# Designing a minibinder against a barstar domain protein

The target is a barstar (barnase inhibitor) domain-containing protein from Cytophagales.

Target sequence: MAANFILSTSEAALADRFPDHFVAHIDGSKARTLKQFYAEIADVLEFPAFGNNLDALNDALNDLQWLEDEKIVLYFTNTDQLVSQERDPKKMASILAILEATVEDWKWMADDEEDLADHKEFSVVFEKSPRIESLLAEEGIAFELVG

Starting binder sequence: SNYIKETIEYYYEKFNGIYILALIKKLVKKVRKGAPKKVKKIAKKMAEHMGMSEEEVEEVVKMVKENPDEVEKILKEMMQ

A model of the two together, with the target as the first chain:
Amino acid sequence: MAANFILSTSEAALADRFPDHFVAHIDGSKARTLKQFYAEIADVLEFPAFGNNLDALNDALNDLQWLEDEKIVLYFTNTDQLVSQERDPKKMASILAILEATVEDWKWMADDEEDLADHKEFSVVFEKSPRIESLLAEEGIAFELVG
Amino acid sequence: SNYIKETIEYYYEKFNGIYILALIKKLVKKVRKGAPKKVKKIAKKMAEHMGMSEEEVEEVVKMVKENPDEVEKILKEMMQ
Repeated sequence: MAANFILSTSEAALADRFPDHFVAHIDGSKARTLKQFYAEIADVLEFPAFGNNLDALNDALNDLQWLEDEKIVLYFTNTDQLVSQERDPKKMASILAILEATVEDWKWMADDEEDLADHKEFSVVFEKSPRIESLLAEEGIAFELVG
Repeated sequence: SNYIKETIEYYYEKFNGIYILALIKKLVKKVRKGAPKKVKKIAKKMAEHMGMSEEEVEEVVKMVKENPDEVEKILKEMMQ
């Protein structure tokens, strides 16, 4: 199926792909635990209220109406460290599942006439690393390579 | 109510874990909004993207339509 995630090897190529987008950047070295990840994503995407759990994350990512920008890129760097301090692999797998479902849902809703005014273009980009490639392979998640 | 929880757990185990829960939660929101066209779109996604059978999709849609509050409660517990 069409890939929902992008792995990037070039910031220049990424900038060309997303010239007018709001880039919410998460430095994986500051998001090594699930708790840190929740704090970082709530900060960069400006979550108005956040309960620090998967249900709240899913709700916030499928809303985004407090952001004025229509085109949004969630960009992860230092992905070899991203949620790397959680020993339970289900923690990172759950995060990846929510992110992929979010991207797919926004793509699917693009054709919905009722939601046109509320539509967001939401993209997820990971800096390429052995860790993120391995995690995506383990979860069976496709990606497009940019750069 | 135990039936509802067991049904959601069955689909969680059989299909893509957290992903199917996210879809069911979206279904709850569209049922509450009274948006039947959007309900059909989500049902189509379950069938096409998840590989759910017609019977499985019908079971989930019926469960959500009949018990939206209980379904949402269970989803919140499972997605903590």

All structures and outcomes described here are computational predictions, not measurements.

## Binder helix 2 and the target's aspartates

Round 1 mutates binder Lys25 to Tyr. The variant's predicted affinity for the target decreases. Lys25, in helix 2, forms salt bridges with target Asp55 and Asp59, whereas the tyrosine variant cannot be placed reliably on the target. A neutral ring is probably a poor substitute for a positive charge between two carboxylates. The starting design remains the parent, the best design so far.

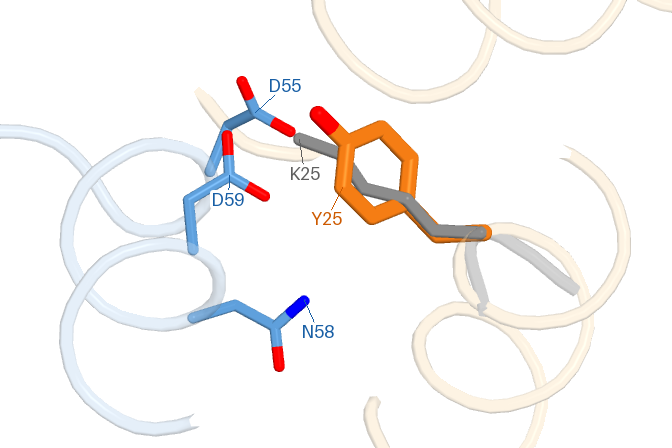
Lys25 to Tyr, overlaid on the parent's pose, with the old side chain gray, the new one orange, and target Asp55, Asn58 and Asp59 blue. Only one of the repeated predictions is pictured each time, with dashes for its possible hydrogen bonds; a bond that most other predictions lack is treated as absent in the text.

Round 2 changes Lys26 to Arg and Lys33 to Tyr, both in helix 2. Following these mutations, the modelled complex is less stable. Lys26 forms a salt bridge with target Asp105, and Lys33 only grazes target Asp115. Although arginine preserves the charge, the variant has no dependable binding pose, and neither mutation can be singled out. Both are discarded.

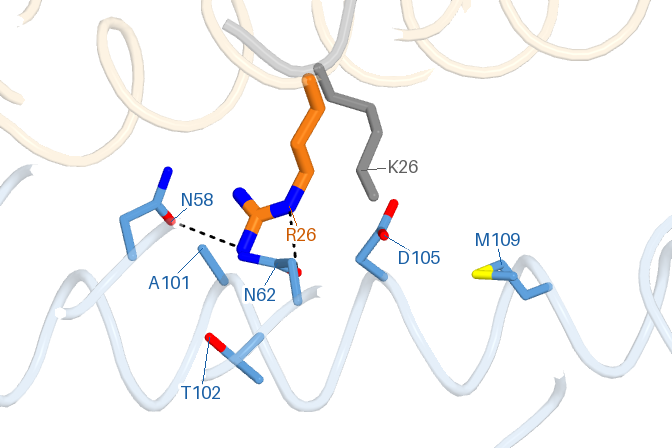
Lys26 to Arg, shown with target Asn58, Asn62, Asp105 and Met109.

## Binder helix 3 and its neighbours

Round 3 changes Ile18 to Val in helix 2 and His49 to Arg in helix 3. This pair is predicted to strengthen binding. Ile18 lies against target Leu54, Ser94, Ala97 and Ile98, of which the smaller valine retains Ser94 and Ile98. His49 has no consistent partner, but Arg49 meets target Met1 and forms salt bridges with target Glu100 and Glu104. These charge pairs plausibly help, though the two mutations are not separated here. The variant becomes the parent.

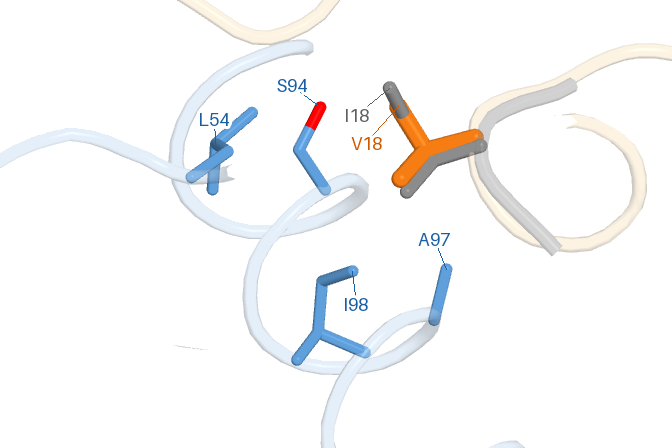
Ile18 to Val, shown with target Leu54, Ser94, Ala97 and Ile98.

Round 4 combines Lys38 to Arg in helix 3 with Lys76 to Asn in helix 5. Predicted affinity falls sharply relative to the parent. Beforehand, Lys38 skims target Asp112 and Asp115, and Lys76 rests against target Asp55. Afterwards, the binder's placement is uncertain. Removing a positive charge beside that aspartate may contribute, and the parent is retained.

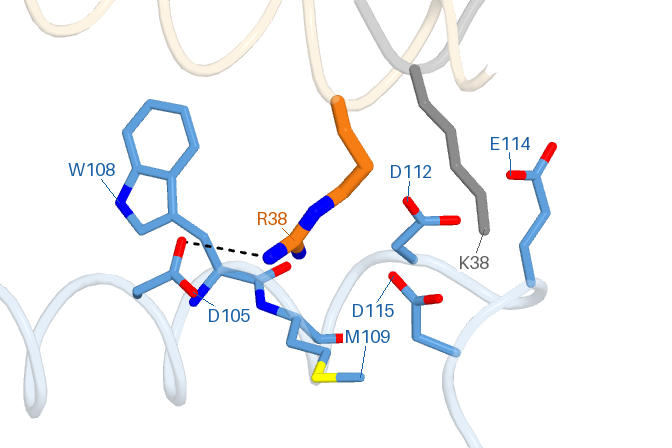
Lys38 to Arg, shown with target Trp108, Asp112, Glu114 and Asp115.

Round 5 mutates Lys33 to Arg in helix 2. The variant is expected to bind less well and is set aside. Neither side chain holds a lasting contact with the target, so the contacts do not explain the loss.

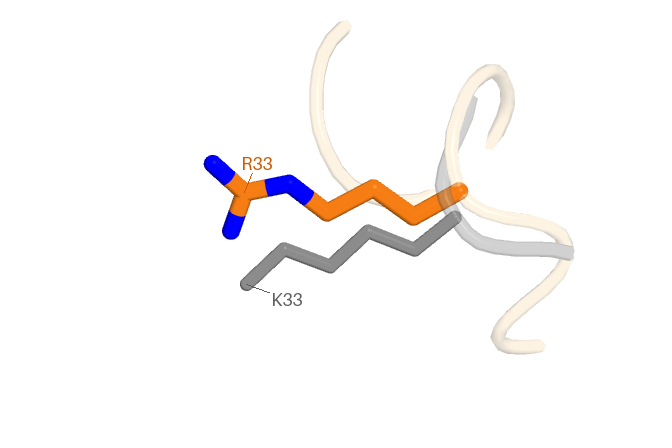
Lys33 to Arg, with no target residue near enough to be drawn.

Round 6 mutates Ile42 to Leu in helix 3. The variant's computed affinity increases. Ile42 makes no persistent contact, whereas Leu42 packs against target Trp108. The two side chains have the same size but branch at different carbons, which may let leucine reach the indole ring more easily. Leu42 is carried forward.

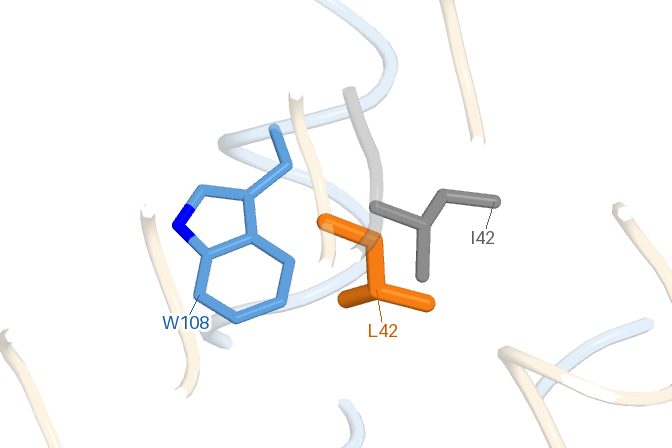
Ile42 to Leu, shown with target Trp108.

## The target's Glu100 to Trp108 stretch and Asp55 patch

Round 7 changes binder Lys26 to Glu and Lys76 to Asn. The resulting complex is predicted to be far less stable. In the parent, Lys26 hydrogen bonds to target Asn62 and lies against target Asp105, while Lys76 contacts target Asp55. No reliable pose emerges for the variant. Removing two positive charges and adding a negative one probably suits this acidic surface poorly. The parent stands.

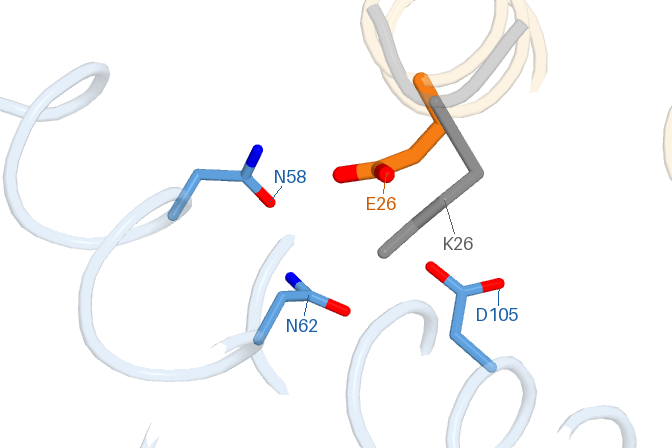
Lys26 to Glu, shown with target Asn58, Asn62 and Asp105.

Round 8 mutates Arg49 to Gln. This single change in helix 3 weakens predicted binding. The salt bridge to target Glu100 disappears, and glutamine only brushes target Glu104. Because glutamine is polar but shorter and uncharged, the result suggests that charge and reach matter here. Arg49 stays.

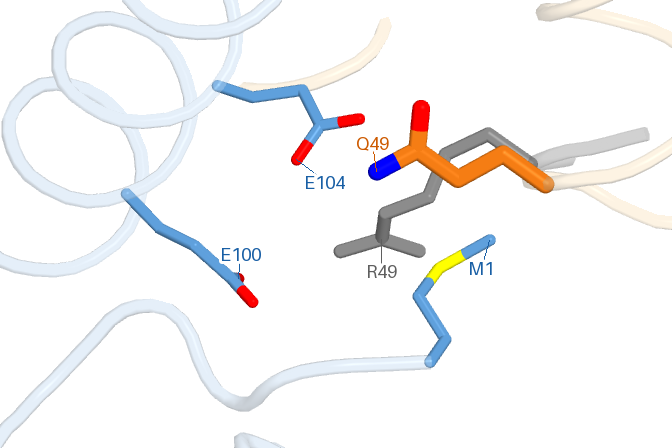
Arg49 to Gln, shown with target Met1, Glu100 and Glu104.

Round 9 pairs Tyr19 to Arg in helix 2 with Met79 to Val in the binder's terminal loop. Relative to the parent, computed affinity drops steeply. Tyr19 covers target Ala97, Glu100 and Ala101. Met79 makes backbone hydrogen bonds with target Leu54 and Asp55 and packs against both, as well as target Asn58. The variant cannot be positioned with confidence, perhaps because two packing sites change at once. Neither mutation is kept.

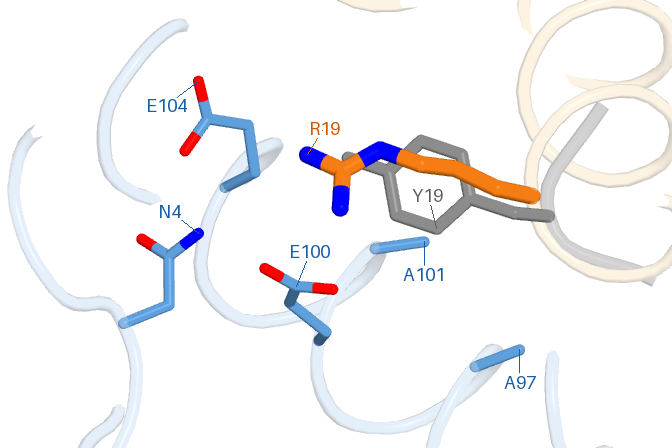
Tyr19 to Arg, overlaid on the parent's pose, with target Ala97, Glu100, Ala101 and Glu104.

Round 10 changes Lys26 to Leu in helix 2 and Lys45 to His in helix 3. The variant is predicted to bind better. Leu26 gives up the hydrogen bond to target Asn62 but packs against that residue and target Asp105. His45 preserves the contact with target Trp108 and adds a hydrogen bond to target Glu104.

Nearby contacts also shift. Binder Tyr19 gains a hydrogen bond to target Glu104, Lys30 pairs with target Asp105, and Lys29 trades its salt bridge with target Asp59 for a hydrogen bond to the backbone of target Asn62. Binder Leu23 leaves target Trp108, and Lys38 loses a salt bridge with target Glu114. The gain may reflect this whole rearrangement, and both mutations enter the parent.

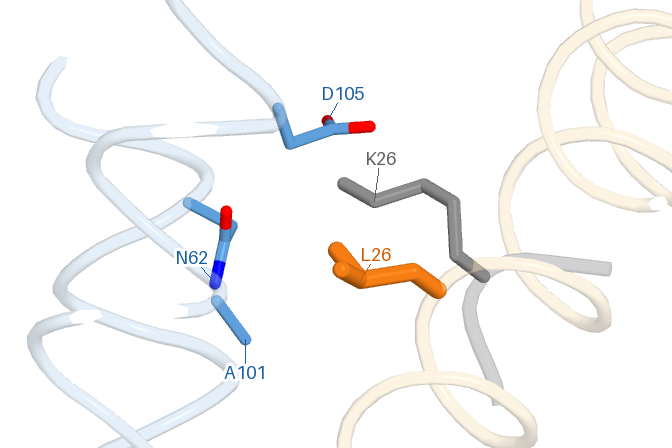
Lys26 to Leu, shown with target Asn62, Ala101 and Asp105.

Round 11 returns binder His45 to Lys and Arg49 to His. The variant's predicted affinity decreases greatly. Lys45 still meets target Trp108, but positions 45 and 19 both lose their hydrogen bonds to target Glu104. His49 barely reaches target Glu100 and replaces neither of arginine's salt bridges. Losing this network around the two glutamates is the likely cost. The parent is unchanged.

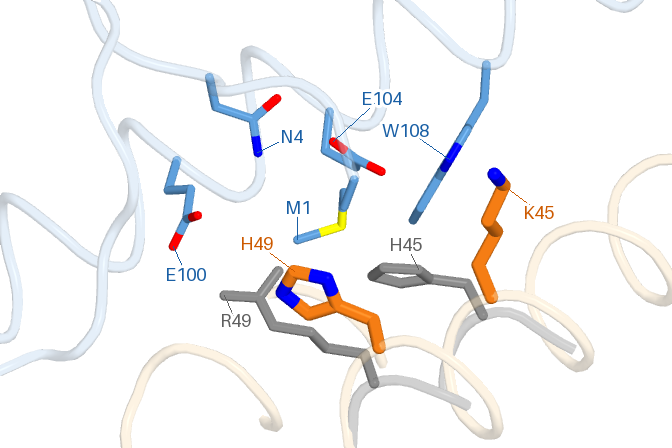
His45 to Lys and Arg49 to His, shown with target Glu100, Glu104 and Trp108.

Round 12 changes binder Tyr19 to Phe and Lys76 to Asp. With these mutations, the modelled complex is much less stable. Phenylalanine keeps the ring's packing but lacks the hydroxyl that bonds to target Glu104. Asp76 still touches target Asp55, now setting two negative charges side by side. Either effect could outweigh the added packing of His45 against target Glu104. Both mutations are dropped.

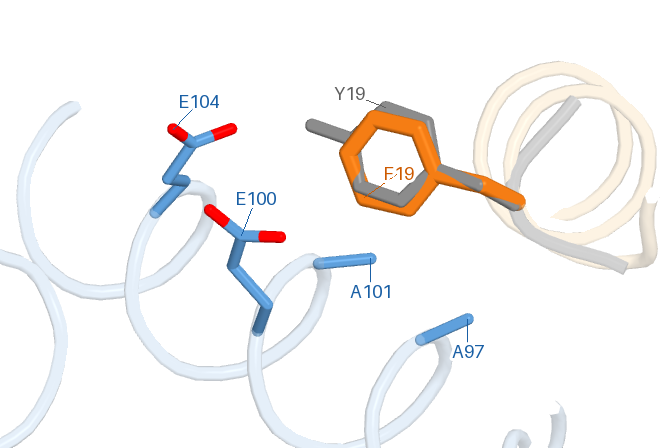
Tyr19 to Phe, shown with target Ala97, Glu100, Ala101 and Glu104.

Round 13 combines His45 to Trp with Lys76 to Asn. These changes in the binder are predicted to weaken binding severely. Trp45 keeps the hydrogen bond to target Glu104 and spreads over target Met1, Glu100, Ala101 and Glu104, but leaves target Trp108. Asn76 scarcely meets target Asp55. Among other shifts, Tyr19 moves its hydrogen bond to target Glu100 and loses target Ala101, while Val18 loses target Ile98. The bulky indole may displace its neighbours, although position 76 could also account for the loss. The parent is retained.

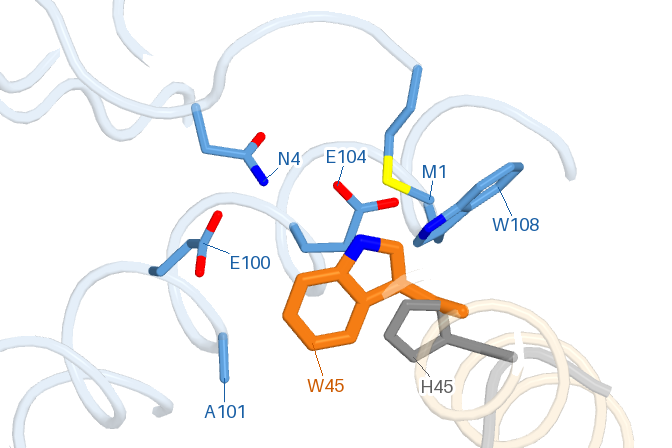
His45 to Trp, shown with target Met1, Glu100, Ala101, Glu104 and Trp108.

Round 14 pairs Arg49 to His with Leu75 to Ala in helix 5. Expected affinity falls far below the parent's. His49 only skims target Met1, forfeiting the salt bridges to target Glu100 and Glu104, and Tyr19 again loses its hydrogen bond. Ala75 gives up a marginal contact with target Asp55. The lost charge pairs are a plausible cause, consistent with round 8, and the variant is discarded.

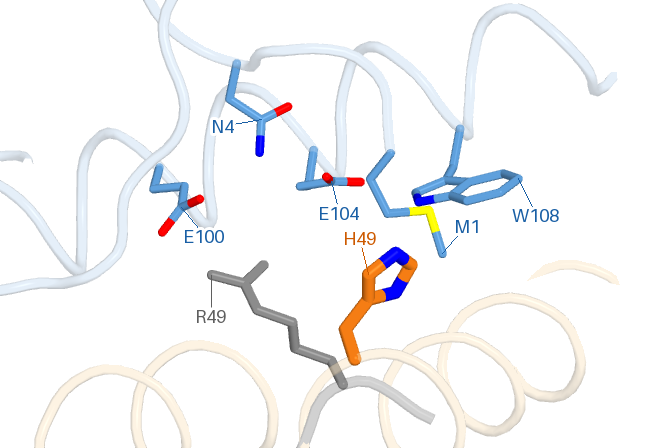
Arg49 to His, shown with target Met1, Glu100 and Glu104.

## Binder helix 2 near target Asn62

Round 15 changes binder Lys29 to Val and Leu75 to Met. The variant is predicted to bind much worse. Valine's short, nonpolar side chain cannot reproduce lysine's hydrogen bond to the backbone of target Asn62, and Met75 loses the faint contact with target Asp55. Target Glu104 gains packing from binder His45 but loses its bonds to binder Tyr19 and Arg49, suggesting effects beyond the mutated sites. The parent stays.

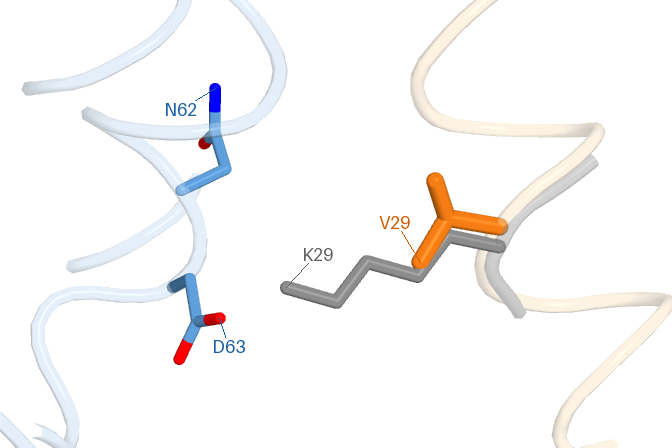
Lys29 to Val, shown with target Asn62 and Asp63.

Round 16 changes Ala22 to Arg and Leu26 to Lys, one turn apart in helix 2. The variant's computed affinity decreases sharply. Ala22 lightly touches target Asn58 and Ala101, and Leu26 lies against target Asn62 and Asp105. The variant has no trustworthy pose. Arginine may be too large for alanine's place, but its effect cannot be separated from that of restoring Lys26. Neither mutation is adopted.

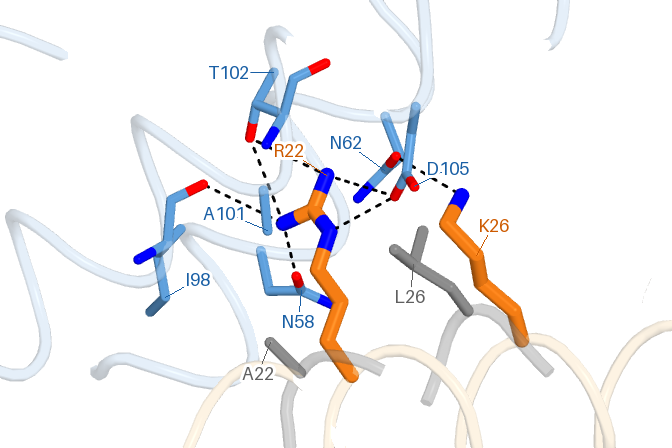
Ala22 to Arg and Leu26 to Lys, shown with target Asn58, Asn62, Ala101 and Asp105.

## The interface as a whole

The best design is the parent from round 10, which is predicted to bind far better than the starting design. It carries Ile18 to Val, Lys26 to Leu, Ile42 to Leu, Lys45 to His and His49 to Arg.

Final binder sequence: SNYIKETIEYYYEKFNGVYILALIKLLVKKVRKGAPKKVKKLAKHMAERMGMSEEEVEEVVKMVKENPDEVEKILKEMMQ

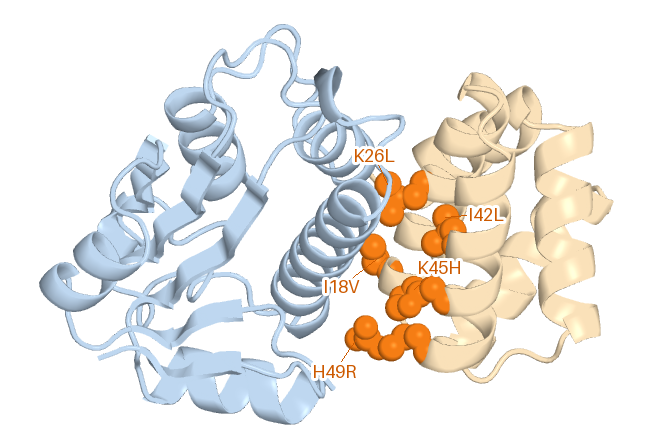
The final complex, with the target pale blue, the binder pale orange, and side chains that differ from the start as orange spheres.

The predictions favor a binder that meets this acidic surface with well-placed positive charges and hydrogen bonds. Target Glu104 is central, engaging the long, charged Arg49, the imidazole of His45 and the hydroxyl of Tyr19. Arg49 also pairs with target Glu100. Binder lysines serve the surrounding sites: Lys25 at target Asp55 and Asp59, Lys29 at target Asn62, Lys30 at target Asp105, Lys37 and Lys38 at target Glu114 and Asp115, and Lys76 beside target Asp55.

For packing, the predictions favor moderate nonpolar side chains at binder positions 18 and 26 and an aromatic ring at 19, with Met79 lying along target Leu54 and Asp55. Leucine is preferred to isoleucine at 42, although its contact with target Trp108 is not evident in the final model. Single mutations support Lys25, Lys33, Leu42 and Arg49, while the other preferences rest on paired mutations or contacts alone. The changes to avoid are those that remove positive charge at 25 or 49 and, less certainly, those that replace Lys76, set acidic residues against the target's aspartates, add bulk at 22 or 45, or disturb the bonds around target Glu104.